Scientist: The target is a helix-turn-helix protein from Amycolatopsis.

Target sequence: MARALTPRTIELIGTVQDQLNALKTQVAALTDENRRLRGATNNRKKLTRREVERIRGLAGTMSQREIAYAFDINPATVSRLIRGIYHRTTR

Starting binder: SLSPRQVRNFREAAQNLASFRRRIDSFRDQLEENRIDSPVALNFLRYVTREFREAERAYLRVVAEALANA

The predicted pose of the binder on its target:
Amino acid sequence: MARALTPRTIELIGTVQDQLNALKTQVAALTDENRRLRGATNNRKKLTRREVERIRGLAGTMSQREIAYAFDINPATVSRLIRGIYHRTTR
Amino acid sequence: SLSPRQVRNFREAAQNLASFRRRIDSFRDQLEENRIDSPVALNFLRYVTREFREAERAYLRVVAEALANA
Repeated sequence: MARALTPRTIELIGTVQDQLNALKTQVAALTDENRRLRGATNNRKKLTRREVERIRGLAGTMSQREIAYAFDINPATVSRLIRGIYHRTTR
Repeated sequence: SLSPRQVRNFREAAQNLASFRRRIDSFRDQLEENRIDSPVALNFLRYVTREFREAERAYLRVVAEALANA
């Protein structure tokens, strides 16, 4: 027997929709700002070693799998690059 | 190099992406636990999952491009 949507489920759907819209707006704003800054430099390069090293600063907030997907590179490669961030030099 | 404002904005967006991913997982779990098989709720889950993945990809792309420009 199929269950009807409860008022709580309907409210949850609305909340999720609002949060999704806010997230999309936030990402679009970041994209627009980056395009303005890039317009000044005309950067055509794809992901390089320098770019991957800088991504290391954000590794704590994103999974390695997500990074590999976004940059279209092998997860093993991402894991190796991130490992460099987590291995501190001996003092 | 990224400005302190850019770093702050990227970190905030990353946190919101992570939070929203947990929101989708929680919504899916609630549908399953309560045996809700309404086409409306299931279609919404598919819709929001697709839209989130698109936003996630756009975010990671803009981060990569910003770092390349630094």

Colleague: Every structure and binding outcome here is computed, not measured.

Scientist: What does the first step, S1G+F20L+R35G, do to the binder?

Colleague: Binder F20 packs against target V16, Q19, L20 and L23; loop residues S1 and R35 contribute little contact. The step is predicted to strengthen binding and becomes the current lead. The leucine keeps all but V16, which binder V48 picks up. A smaller side chain may let the helices settle, though no edit is isolated.

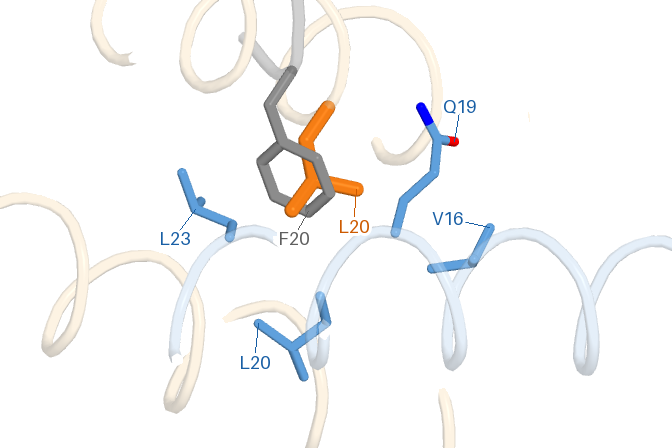
F20L beside target V16, Q19, L20 and L23, with the old side chain gray, the new orange and target residues blue. Each close-up shows one of several predicted models, with close polar atoms joined by dashes; a bond that most other predictions lack is treated as absent in the text.

Scientist: And L17Y+Y59W+E65T?

Colleague: These positions meet target L23, V27 with L30, and R38, respectively. Predicted binding weakens greatly. Both larger rings only graze their partners, suggesting a poor fit, while threonine trades the R38 salt bridge for target N34 and A70.

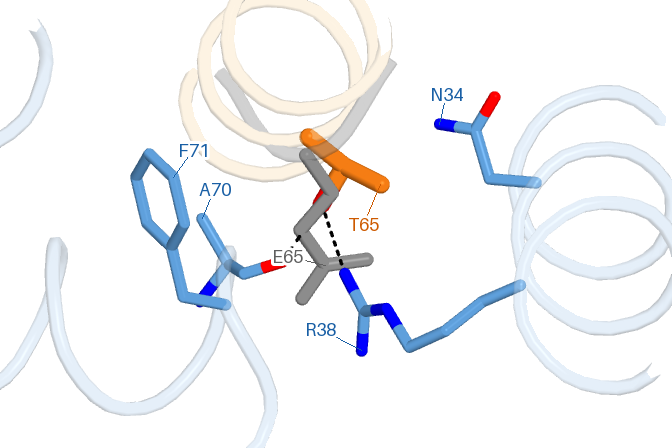
E65T with target N34, R38, A70 and F71.

Scientist: What about G1A+F27Y+R61D?

Colleague: Only binder F27 has steady partners, target L12 and I13. The edits are predicted to weaken binding sharply. Tyrosine adds target T9, but the pose shifts and contacts with target L5 and Q17 are lost. Its hydroxyl may suit this nonpolar patch poorly.

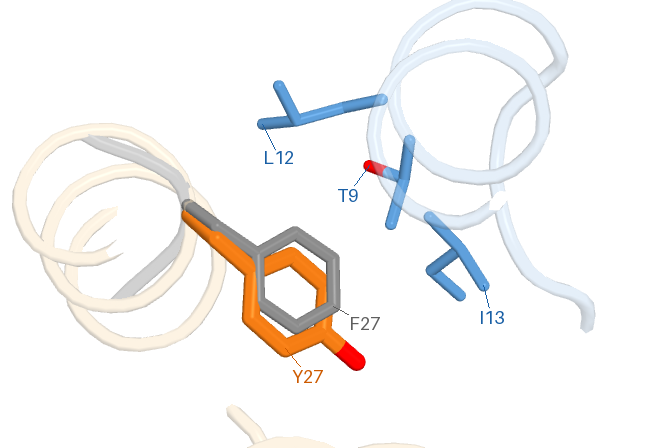
F27Y with target T9, L12 and I13.

Scientist: How does R5Y+R61W+A66F fare?

Colleague: Binder R5 pairs with target E33, R61 is free, and A66 brushes target N34. Modelled binding weakens. Tryptophan reaches target M62, E66 and A70, and phenylalanine N34 and L37, but this packing may not repay losing the salt bridge and binder V62's contact with N34.

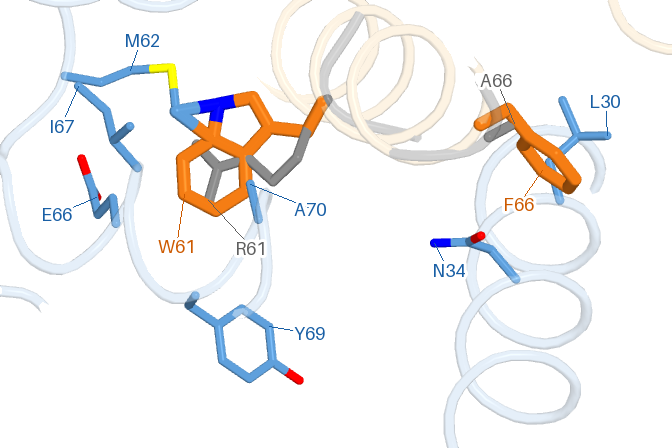
R61W+A66F with target L30, N34, M62, E66, I67, Y69 and A70.

Scientist: And N16Y+L60F+A64P?

Colleague: Binder N16 hydrogen-bonds to target Q26; the others lack steady partners. Binding is predicted to weaken greatly, and the binder cannot be placed reliably. Proline may disrupt its second helix, or tyrosine may spoil the hydrogen bond.

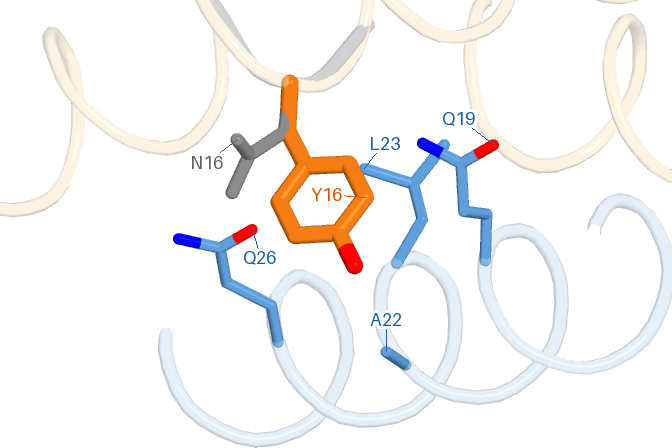
N16Y overlaid on the earlier pose, with target Q19, A22, L23 and Q26.

Scientist: What comes of L31M+A58E+L67M?

Colleague: Binder L31 grazes target T9, A58 grazes target V27, and L67 is free. Predicted binding is essentially unchanged, so the current lead stays. Glutamate packs against V27 and hydrogen-bonds to target T31, perhaps only repaying the cost of shedding water.

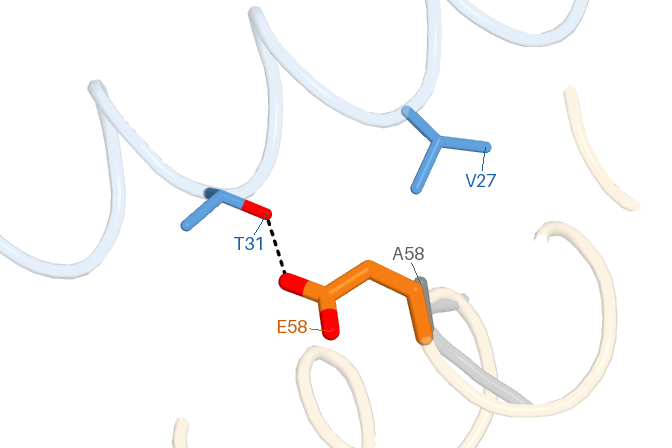
A58E with target V27 and T31.

Scientist: And R61I+V63F+L67W?

Colleague: None of these second-helix residues steadily touches the target. Modelled binding holds level. The replacements find no partners either, so the added hydrophobic surface probably goes unused.

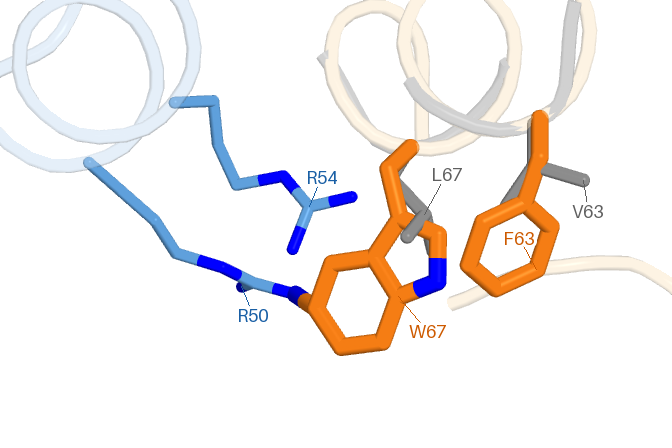
V63F+L67W with target R50 and R54.

Scientist: What does R23S+F27L+A55T do?

Colleague: Binder R23 lies against target T15 and V16 and hydrogen-bonds to Q19. Binder F27 covers target L12 and I13, while A55 scarcely reaches target L23, K24 and V27. This step is predicted to strengthen binding and becomes the current lead. Serine keeps the hydrogen bond, leucine keeps both partners, and threonine packs against all three of its neighbours. It plausibly fills a gap, though the edits share the credit.

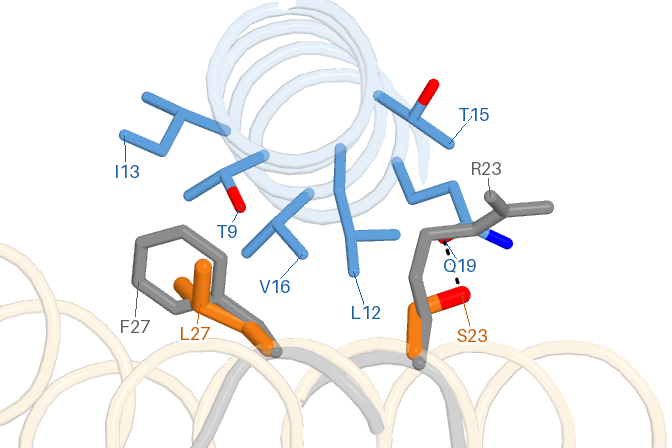
R23S+F27L with target T9, L12, I13, T15, V16 and Q19.

Scientist: From there, Q15E+A58Q+V62T?

Colleague: Binder Q15 is free, A58 brushes target V27, and V62 rests on target L30 and T31. Little changes in predicted binding. Both Q58 and T62 hydrogen-bond to T31, possibly just replacing bonds to water.

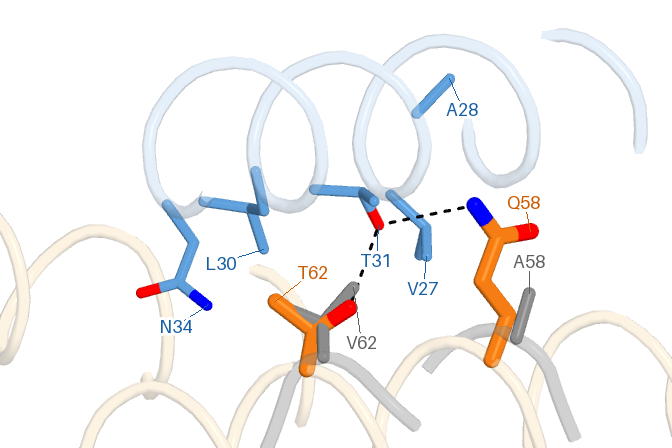
A58Q+V62T with target V27, A28, L30, T31 and N34.

Scientist: How about L20Q+F44L+F52Y?

Colleague: Binder L20 contacts target V16, Q19 and L20; F44 covers target I13, V16 and Q17; F52 grazes target L20. The combination is predicted to weaken binding. Glutamine gains a hydrogen bond to the target backbone and tyrosine reaches target L23, but positions 20 and 44 both lose V16. Uncovering that hydrophobic residue is a likely cost.

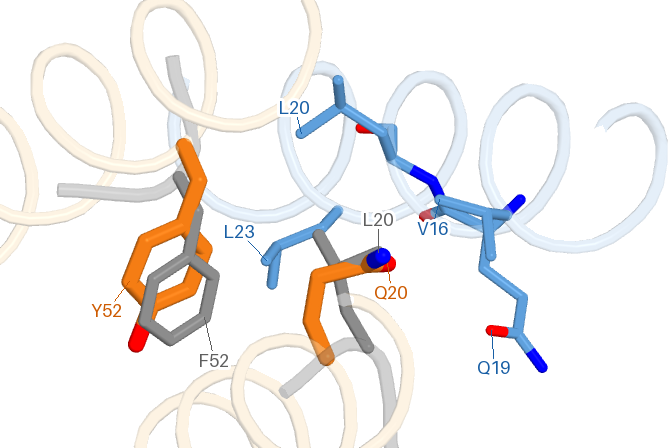
L20Q+F52Y with target V16, Q19, L20 and L23.

Scientist: And R5Q+S19V+I24R?

Colleague: Binder R5 pairs with target E33, S19 hydrogen-bonds to target Q19, and I24 skims target V16. Computed binding stays about the same. Both polar links vanish, suggesting neither is essential.

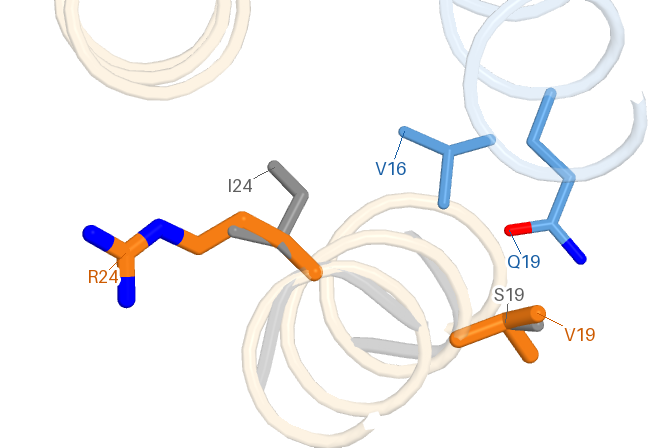
S19V+I24R with target V16 and Q19.

Scientist: What happens with N34Y+E51Y+T55Y?

Colleague: Binder N34 has a backbone hydrogen bond with target R3, E51 meets target L20 and K24, and T55 contacts target L23, K24 and V27. No clear change in binding is predicted. Y51 and Y55 pack against target L20, and binder Q30 gains target T9, perhaps offsetting losses that include the K24 salt bridge.

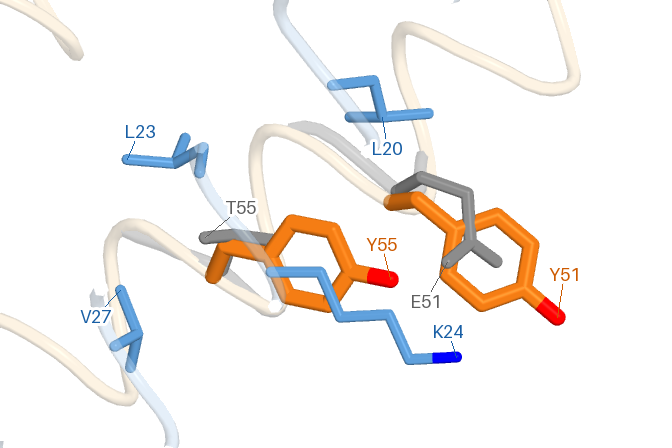
E51Y+T55Y with target L20, L23, K24 and V27.

Scientist: And F52H+A58Q+V62T?

Colleague: Binder F52 and A58 lightly touch target L20 and V27, respectively, and V62 contacts target L30 and T31. Predicted binding is comparable. The T31 hydrogen bonds again bring no evident gain, and histidine stays peripheral.

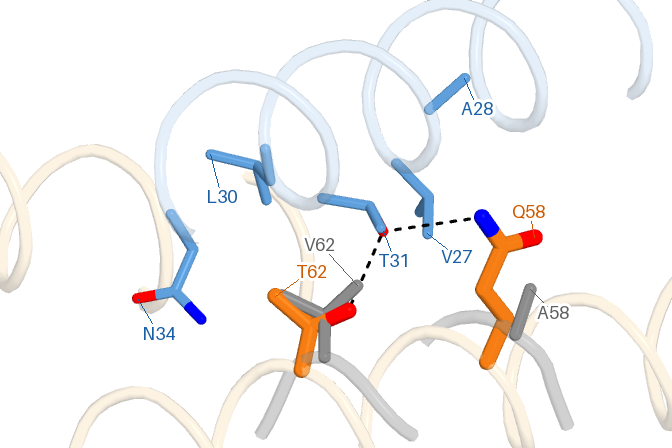
A58Q+V62T with target V27, A28, L30, T31 and N34.

Scientist: What about S26A+Q30S+E65D?

Colleague: These positions touch target L12, R8, and the group N34, R38 and A70, respectively. Modelled binding hardly moves. Alanine keeps L12 and serine hydrogen-bonds to target T9. The shorter aspartate loses glutamate's hydrogen bond and salt bridge, so those seem dispensable.

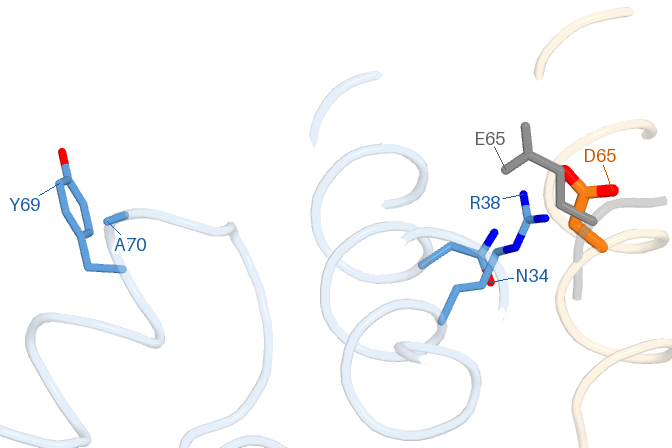
E65D with target N34, R38, Y69 and A70.

Scientist: And E12W+L17I+E51N?

Colleague: Binder E12 skims target Q26, L17 contacts target L23, and E51 meets target L20 and K24. Binding is expected to remain similar. Isoleucine keeps L23 and asparagine hydrogen-bonds to K24, apparently adequate substitutes, while tryptophan stays marginal.

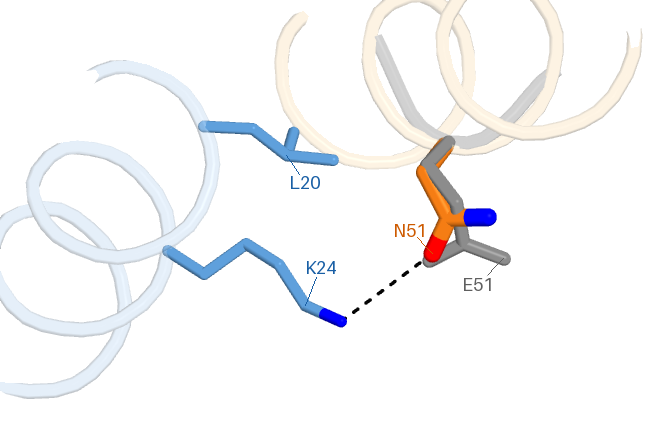
E51N with target L20 and K24.

Scientist: How does L20I+A41D+E51K fare?

Colleague: Binder L20 sits on target V16, Q19 and L20, A41 brushes target L5, and E51 pairs with target K24. A large weakening of binding is predicted. Isoleucine reaches target L23, but packing on target V16 and L20 thins. Its branching may fit badly, and the new lysine may repel K24.

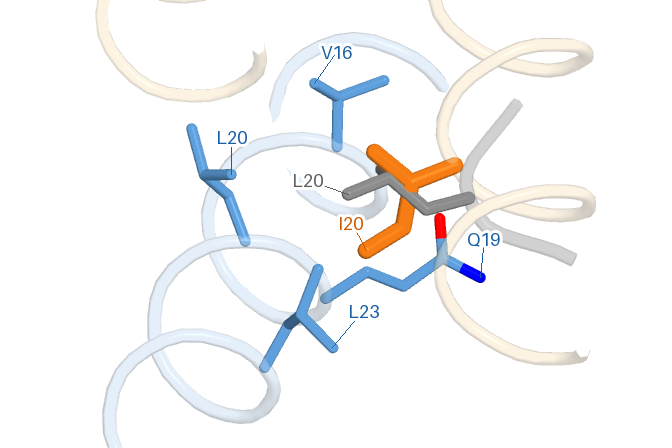
L20I with target V16, Q19, L20 and L23.

Scientist: And L20F+L27F+Q30Y?

Colleague: Binder L20 has those same partners, L27 covers target L12 and I13, and Q30 meets target R8. Predicted binding stays level. Both restored phenylalanines keep the leucines' contacts, and tyrosine adds target T9 and L12. This suggests the leucines alone may not explain the earlier gains.

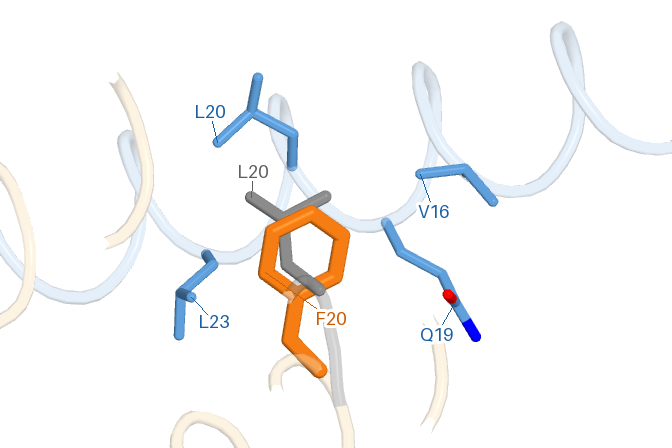
L20F with target V16, Q19, L20 and L23.

Scientist: What does F10E+I24V+E65P do?

Colleague: Binder F10 rests on target L30, I24 skims target V16, and E65 engages target N34, R38 and A70. The edits are predicted to weaken binding. Glutamate scarcely reaches L30 and proline has no steady partner. Lost hydrophobic cover and a distorted helix are both plausible causes.

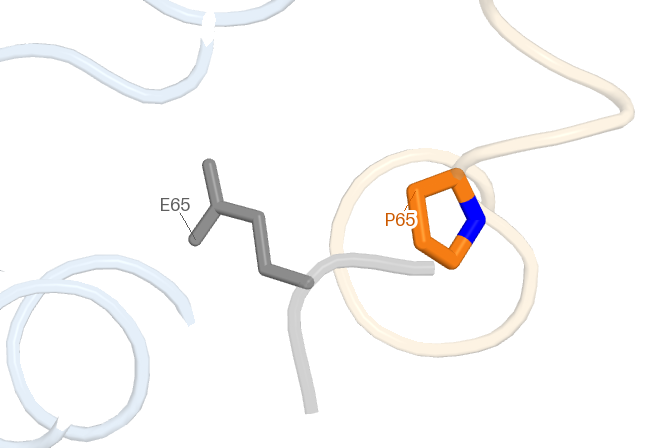
E65P, with no target residue near enough to draw.

Scientist: Which design is best overall?

Colleague: The predictions favor the current lead, carrying S1G+F20L+R35G and R23S+F27L+A55T: GLSPRQVRNFREAAQNLASLRRSIDSLRDQLEENGIDSPVALNFLRYVTREFRETERAYLRVVAEALANA

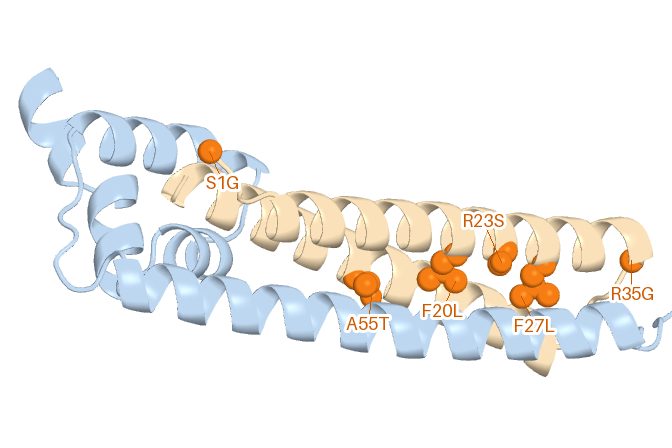
The final complex, with the target pale blue, the binder pale orange and changed side chains as orange spheres.

Scientist: So what does this target want from a binder?

Colleague: The predictions favor two helices covering the target's hydrophobic stripe of L12, I13, V16, L20, L23, V27 and L30. Binder F10, L17, L20, L27, F44, Y47, V48, T55, Y59 and V62 supply that cover. Leucine or phenylalanine suits binder positions 20 and 27, and threonine suits 55. Along the edge, polar binder N16, S23 and E51 meet target Q26, Q19 and K24, although neutral residues also serve at 51.

Extra hydrogen bonds to target T31 and hydrophobic groups away from the interface bring no predicted gain. Because the edits come in groups, the cautions are inferences: avoid helix prolines, polar residues at binder positions 10 and 20, isoleucine at 20, tyrosine at 17 or 27, tryptophan at 59, and positive charge facing target K24.